A phenylalanine, set among leucines, isoleucines and valines, marks the largely helical binding site on this target, a YlbF family regulator from Erysipelotrichales. The binder is a 94-residue miniprotein with three helices.

Target: MELNELLDNLIKEIKCDQRYIDYLEAEKKLYIPENKSLLKTYQSKLDEYEELKKYEQYINNTDIKEEIKKLKKQISQNSDIIDYYQKYHCLNDFLEEITSVVFKDISEELNLSPYRL

Starting binder: MSIKEIAKSVHEELKEFIKEGLGSDNSPPKEQFIDFFKPLAKYKKLLKEEEEDDDDDDDDDEIIKSVFKSDKRYGIGDQLLEDLRDLIKEIESQ

A model of the two together, with the target as the first chain:
Amino acid sequence: MELNELLDNLIKEIKCDQRYIDYLEAEKKLYIPENKSLLKTYQSKLDEYEELKKYEQYINNTDIKEEIKKLKKQISQNSDIIDYYQKYHCLNDFLEEITSVVFKDISEELNLSPYRL
Amino acid sequence: MSIKEIAKSVHEELKEFIKEGLGSDNSPPKEQFIDFFKPLAKYKKLLKEEEEDDDDDDDDDEIIKSVFKSDKRYGIGDQLLEDLRDLIKEIESQ
């Protein structure tokens, strides 16, 4: 069987696996409007902090750091986000097991000892 | 055929492809294949360094990292397999 056909079959089997399906469902819940808004606000505050940090000698950054800390807590306590985290890692562990089999010793075949997978 | 058996078959055919299809060390196809693997090696090194630091970090940081890990090259490994398939197709068309 040709390499491309085997890769297509492997990818198909992965996408039919319950771990993959559960991850996609958790991803949909992650992006409901309330959760999207929380994540967007957090990213916006991180971007603002990175800009203010350039002027740290002249600006007191305590208030924005405290806002970021509060947003981190809100995110880490959100049940949809926790579920996404769990499903992401479950799927990632599964896929790392598969890819470790696929790419076993490939660095040696390519003569890439420093880039060992 | 199980996923593990398919993965093993992919592995064996991938080794054969590398031996027969890539040419000399400086050939364009071999350089393309090496460039595919460089981000993977960097990513695995970064994960090991974060794992060692996790004993000092809050659990909140791990959840945040999972949500904001959006670099497509270092995403979930199914994209890695699709990218490999696309690379092989490109090399075979040359």

Every structure and binding outcome here comes from computational prediction, not measurement. Substitutions are always in the binder, and each candidate is compared with the reference, the best design up to that point.

## Candidate 1

Glu62Lys, Gly77Lys and Asp78Ile all fall in helix 3. Glu62 rests against target Tyr85, Gly77 grazes target Leu95 and Thr99, and Asp78 lies on Leu95. The result is a better predicted binder and becomes the reference. Lys62 keeps its contact, Lys77 hydrogen-bonds to target Asn92 and forms a salt bridge with Glu96, and Ile78 reaches target Ile14, Tyr20 and Leu95. Both the charge pairing and the nonpolar fit plausibly contribute.

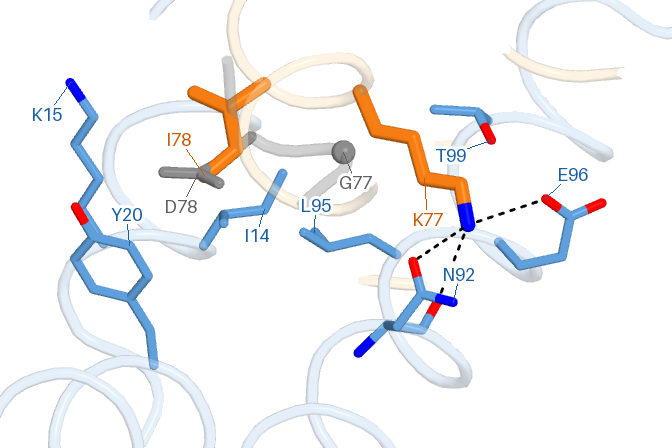
Gly77Lys and Asp78Ile near target Tyr20, Asn92, Leu95 and Glu96, with old side chains gray, new ones orange and target residues blue. Dashes in these pictures mark polar contacts in a single prediction; the description keeps to bonds found in a majority of the models.

## Candidate 2

Phe17Ile, Phe37Leu and Leu84Lys alter one residue per helix, touching target Leu3, Leu110 and the Leu7/Phe103 pair respectively. The predicted effect is strongly negative. Ile17 still meets Leu3, Leu37 shifts to target Leu112 and Leu117, and Lys84 hardly reaches its partners. A charge in that greasy patch is a likely cost, though the lost aromatic rings may matter too.

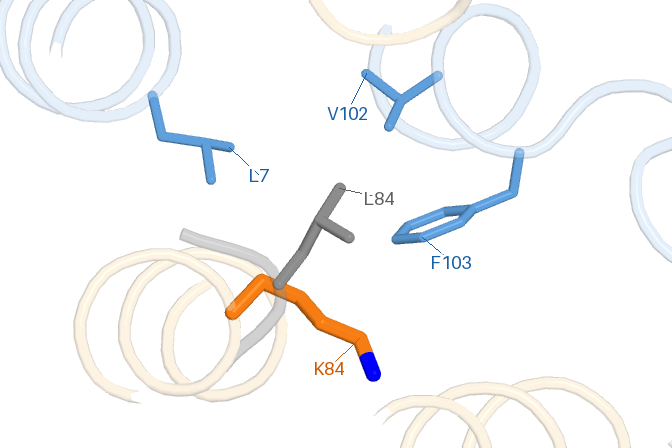
Leu84Lys beside target Leu7, Val102 and Phe103.

## Candidate 3

Asp61Gly, Lys62Ile and Ile78Glu replace a salt bridge partner of target Lys72, a neighbor of target Tyr85, and the residue covering target Ile14, Tyr20 and Leu95. This set is expected to reduce affinity. Gly61 has no lasting contact, Ile62 only brushes Tyr85, and Glu78 turns to target Lys15. Losing the salt bridge and the nonpolar cover could each be responsible.

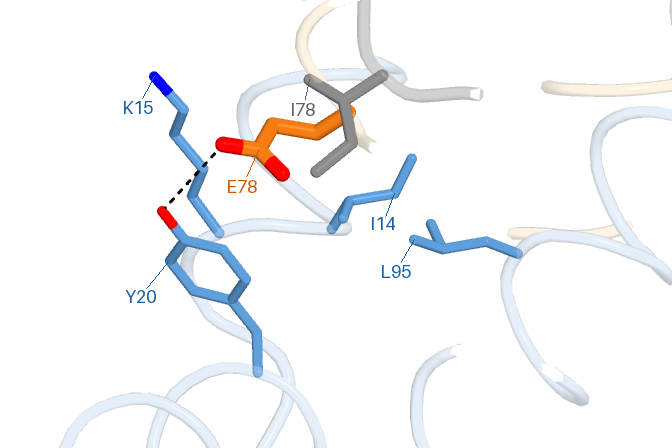
Ile78Glu with target Ile14, Lys15, Tyr20 and Leu95.

## Candidate 4

Asp71Lys and Tyr74Ile sit in helix 3, where Asp71 has no stable partner and Tyr74 lies against target Tyr23, Tyr88, Leu91 and Leu95. The pair is expected to enhance affinity and joins the reference. Ile74 keeps those neighbors and adds target Asn92, while Lys71 skims target Tyr23, Glu27 and Tyr84. A compact side chain may fit better among the rings, and lysine may suit Glu27 better than aspartate does.

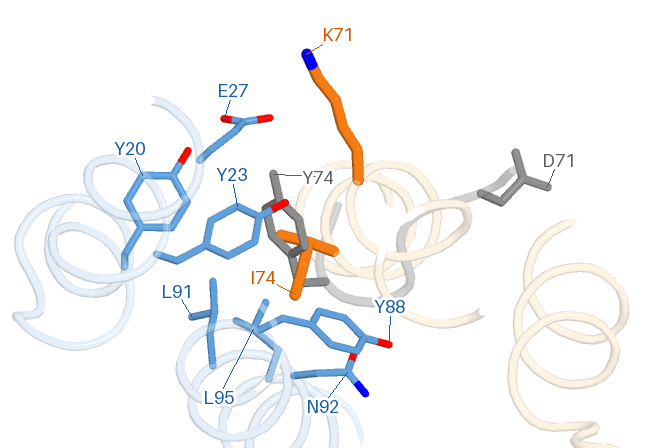
Tyr74Ile and Asp71Lys near target Tyr23, Glu27, Tyr88 and Leu95.

## Candidate 5

Ile3Val, Ser66Ala and Ile88Val each trim a side chain. Ile3 touches target Glu13, Ile14, Asp17, Phe94 and Ile98; Ser66 hydrogen-bonds to target His89; Ile88 meets target Leu3 and Asn4. Predicted binding is essentially unchanged, so the reference stays. Val3 gives up Ile14 and Asp17, Ala66 loses the hydrogen bond, and Val88 keeps both partners. The retained packing seems sufficient.

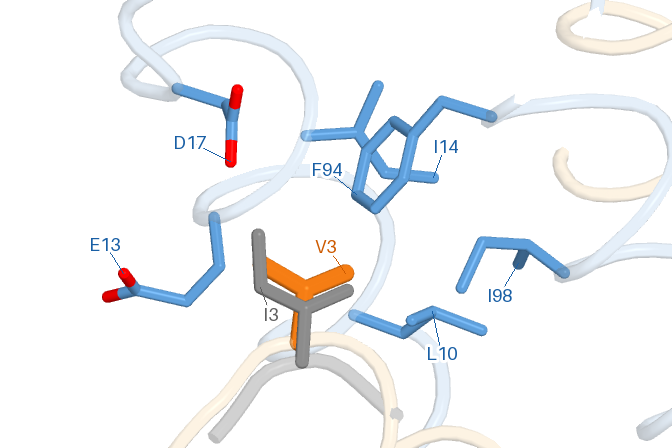
Ile3Val beside target Glu13, Ile14, Phe94 and Ile98.

## Candidate 6

Lys4Leu removes helix 1's salt bridge to target Glu97, and Ile88Val again shortens the residue by target Leu3 and Asn4. The predicted effect is neutral. Leu4 lies against Glu97 and target Ile98, perhaps making up for the ion pair, while Val88 retains only Leu3.

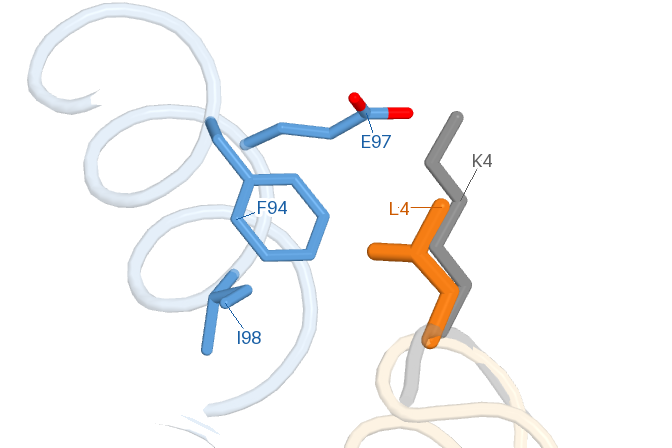
Lys4Leu with target Phe94, Glu97 and Ile98.

## Candidate 7

Ile6Tyr, Ile34Trp and Lys71Phe introduce aromatic rings. Ile6 contacts target Leu10 and Glu13, Ile34 lightly meets target Leu110 and Leu112, and Lys71 skims target Tyr23, Glu27 and Tyr84. This is a poorer predicted binder. Tyr6 adds target Leu6 and Asn9, Trp34 settles on target Glu109 and Leu110, and Phe71 just brushes Tyr84. These contacts offer no clear explanation, although the positive charge near Glu27 is gone.

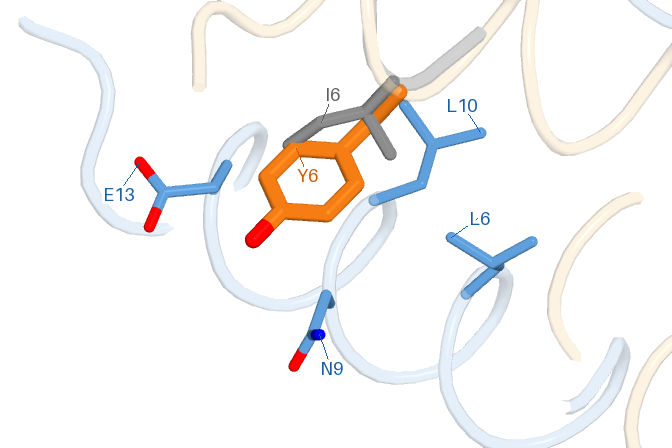
Ile6Tyr among target Leu6, Asn9, Leu10 and Glu13.

## Candidate 8

His11Asn changes the residue hydrogen-bonded to the backbone of target Val101 and Val102, and Phe68Tyr the ring against target Leu39 and Tyr42. Together they are expected neither to help nor to hurt. Asn11 keeps those bonds and adds the backbone of target Lys104, while Tyr68 sits more loosely. Asparagine's amide apparently can stand in for histidine.

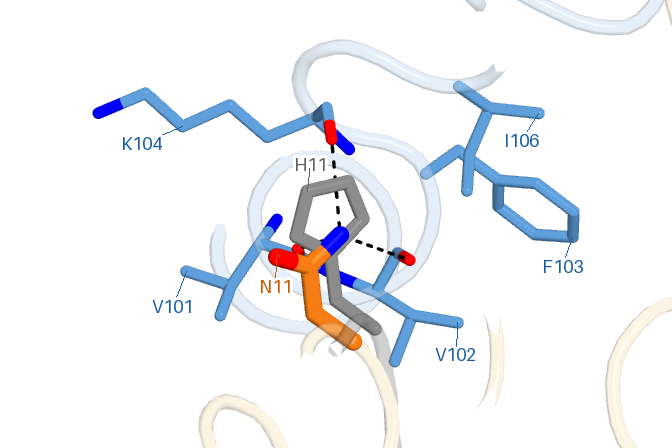
His11Asn beside target Val101, Val102 and Lys104.

## Candidate 9

Next come Glu13Arg, Val67Ile and Lys71Leu. Glu13 lies on target Leu3 and Leu6, Val67 on target Leu30, Leu39 and Tyr84, and Lys71 near target Glu27. The combination is expected to hurt. Arg13 gains a backbone hydrogen bond to target Met1, but Ile67 trades both leucines for target Ile81, and Leu71 only grazes target Tyr31 and Tyr84. Binder Phe68 also leaves Leu39, suggesting that added bulk disturbs this stretch.

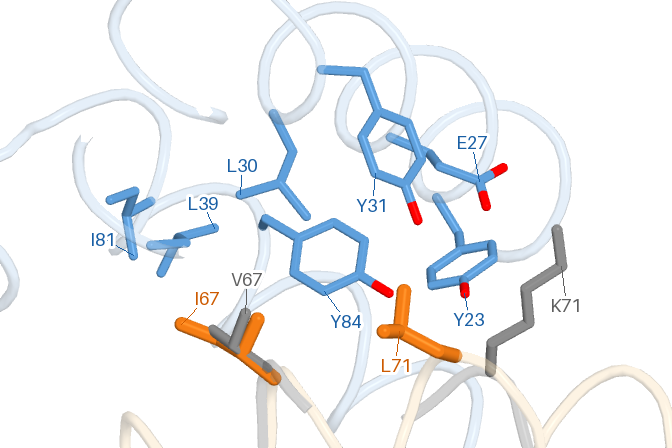
Val67Ile and Lys71Leu near target Glu27, Leu30, Leu39 and Tyr84.

## Candidate 10

Glu82Asp and Lys89Arg conserve charge in helix 3. Glu82 touches target Ile11 and pairs with Lys15, while Lys89 rests on target Asn4. Expected affinity hardly moves. The shorter Asp82 loses its salt bridge and Arg89 makes one with target Asp8, so the changes may cancel.

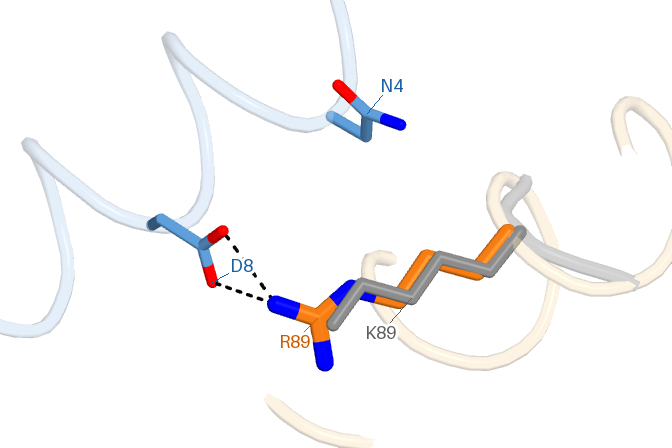
Lys89Arg with target Asn4 and Asp8.

## Candidate 11

His11Asn returns, at the backbone of target Val101 and Val102, with Lys15Gln, where the lysine brushes target Ile106 and Glu109. Again the predicted effect is neutral. Asn11 preserves the backbone bonds, and both new amides bond to the backbone of target Lys104, which seems to add little.

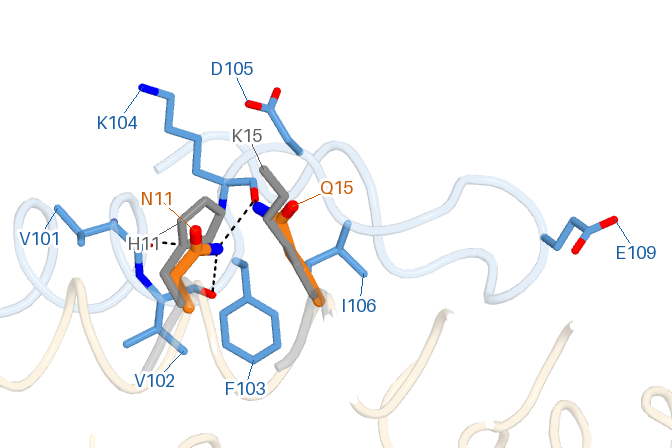
His11Asn and Lys15Gln along target Val101, Val102 and Lys104.

## Candidate 12

Lys4Leu, at the salt bridge with target Glu97, now accompanies Asp54Glu, a loop position without a regular partner. The candidate is about level with the reference as a predicted binder. Leu4 contacts target Phe94, Glu97 and Ile98, and Glu54 faintly reaches target His89 and Asn92. The Glu97 bridge again looks replaceable.

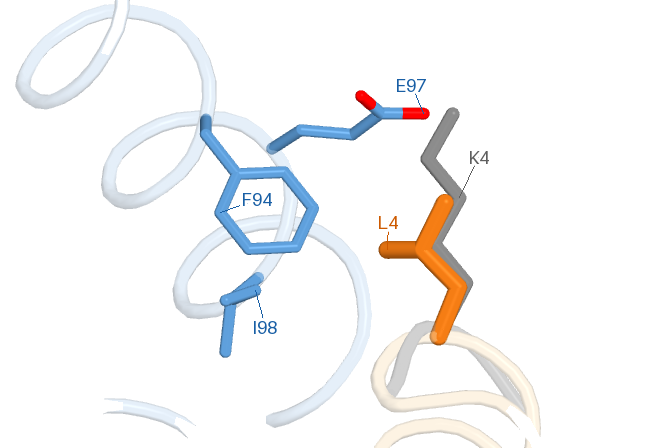
Lys4Leu against target Phe94, Glu97 and Ile98.

## Candidate 13

Phe17Ile is combined with Ser66Tyr and Ser70Ile. Phe17 touches target Leu3, and the serines, both beside target Tyr88, hydrogen-bond to target His89 and Tyr84 respectively. The outcome is a much poorer predicted binder. Ile17 keeps Leu3 and Tyr66 contacts target Tyr85, Tyr88 and His89, but both hydrogen bonds vanish and Ile70 scarcely reaches Tyr88. Crowding is plausible, though Phe17Ile was also part of candidate 2's large predicted drop.

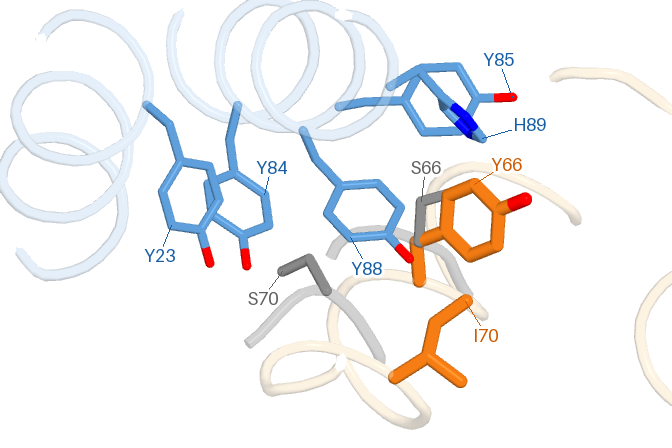
Ser66Tyr and Ser70Ile facing target Tyr84, Tyr85, Tyr88 and His89.

## Candidate 14

In Lys38His, Ser70Ala and Leu84Arg, the old lysine has no persistent contact, the serine bonds to target Tyr84, and the leucine covers target Leu7 and Phe103. The predicted effect is negative. His38 remains uninvolved, Ala70 keeps its packing without the hydrogen bond, and Arg84 makes only glancing contact, as lysine did. Either of the latter changes could account for it.

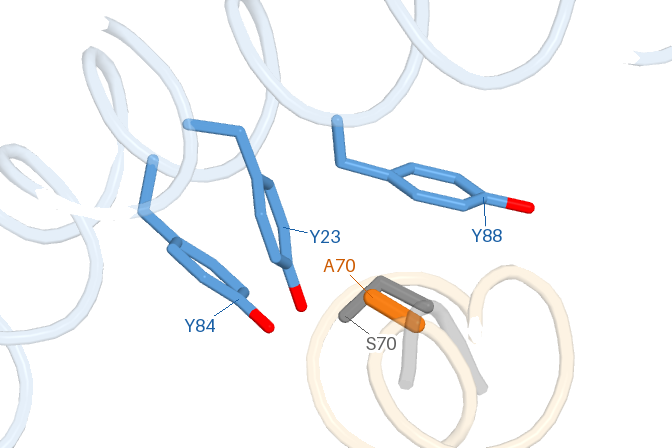
Ser70Ala near target Tyr23, Tyr84 and Tyr88.

## Candidate 15

Ile18Tyr alters helix 1's contact with target Ile106, Glu109 and Leu110, while Lys77Leu replaces the residue that bonds to target Asn92 and lies along Leu95 and Glu96. The pair is expected to reduce affinity. Tyr18 retains only Leu110 and Leu77 only Leu95. Probably the ring fits less well, the lysine's polar contacts are missed, or both.

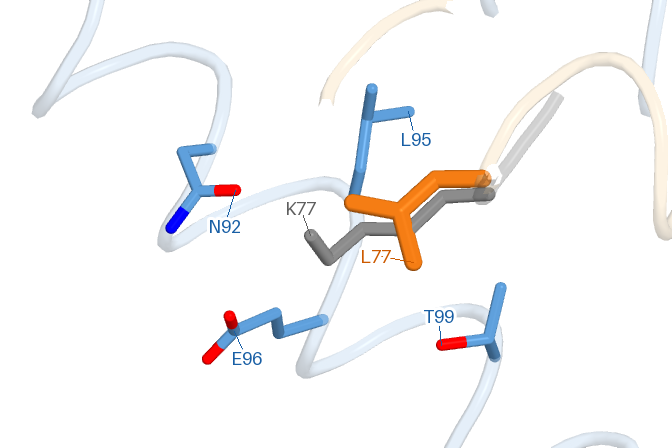
Lys77Leu with target Asn92, Leu95 and Glu96.

## Candidate 16

Ser66Ala and Glu82Asp revisit the hydrogen bond to target His89 and the salt bridge to target Lys15. Predicted affinity holds steady. Ala66 stays against target Tyr85 and Tyr88, and Asp82 merely brushes target Ile11. Both polar links are lost without a new one at either position, so they appear dispensable.

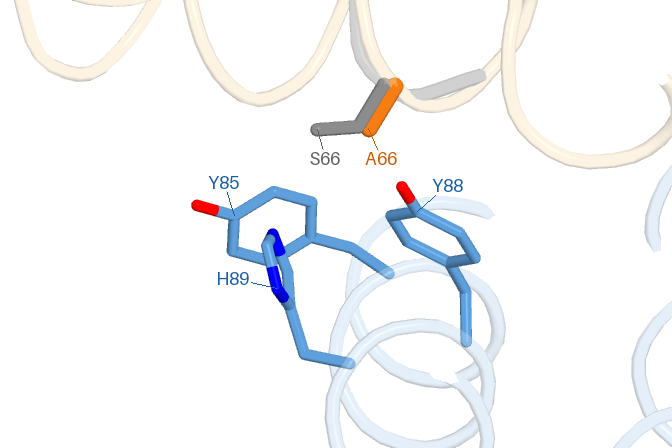
Ser66Ala beside target Tyr85, Tyr88 and His89.

## Candidate 17

Ile18Gln, Val67Leu and Lys77Glu change the residues against target Ile106, Glu109 and Leu110; Leu30, Leu39 and Tyr84; and Asn92, Leu95 and Glu96, respectively. They are expected to hurt badly. Gln18 keeps only Leu110, and Leu67, like isoleucine, exchanges Leu39 for target Ile81. Glu77 hydrogen-bonds to target Thr99 but sits close to Glu96, so repulsion probably compounds the lost packing.

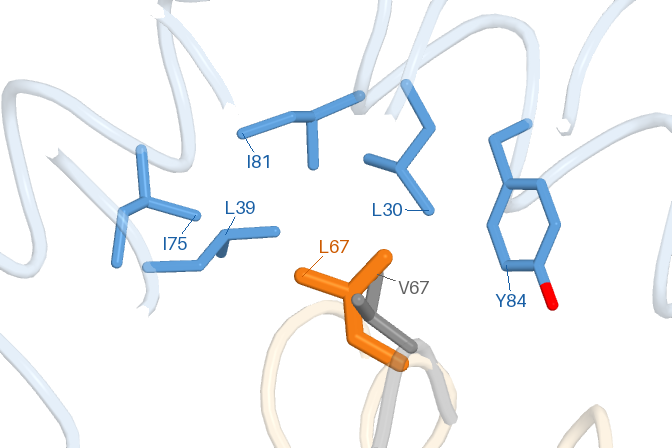
Val67Leu among target Leu30, Leu39, Ile81 and Tyr84.

## What the target wants

Candidate 4 is the best overall, a far better predicted binder than the start, with a confidently modelled interface. It carries Glu62Lys, Asp71Lys, Tyr74Ile, Gly77Lys and Asp78Ile.

Final binder: MSIKEIAKSVHEELKEFIKEGLGSDNSPPKEQFIDFFKPLAKYKKLLKEEEEDDDDDDDDDKIIKSVFKSKKRIGIKIQLLEDLRDLIKEIESQ

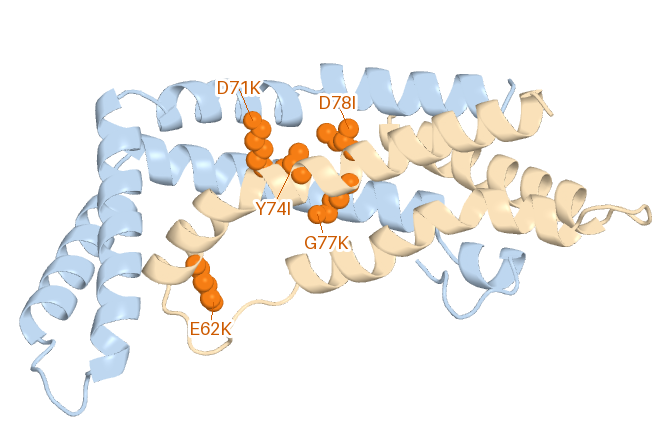
The final complex, with the target pale blue, the binder pale orange and side chains that differ from the start as orange spheres.

The predictions favor a nonpolar face on helix 3, edged with suitable charges, although grouped substitutions leave individual roles inferred. Binder Ile74 and Ile78 cover the patch around target Leu95, Leu84 meets target Leu7 and Phe103, and the small Val67 fits by target Leu30 and Leu39. Lysine is favored at binder 77, beside target Asn92 and Glu96, and more tentatively at 71. Binder Ser70 supplies a small hydroxyl-bearing side chain for target Tyr84.

On helix 1, the predictions favor keeping Phe17 against target Leu3 and Ile18 against target Ile106 and Leu110, with histidine or asparagine at 11 to bond to the target backbone. Binder positions 3, 4, 82, 88 and 89 tolerate the changes tried, and 66 accepts alanine. The things to avoid are charges at binder 78 and 84, an acid at 77, and extra bulk at 67 and 70.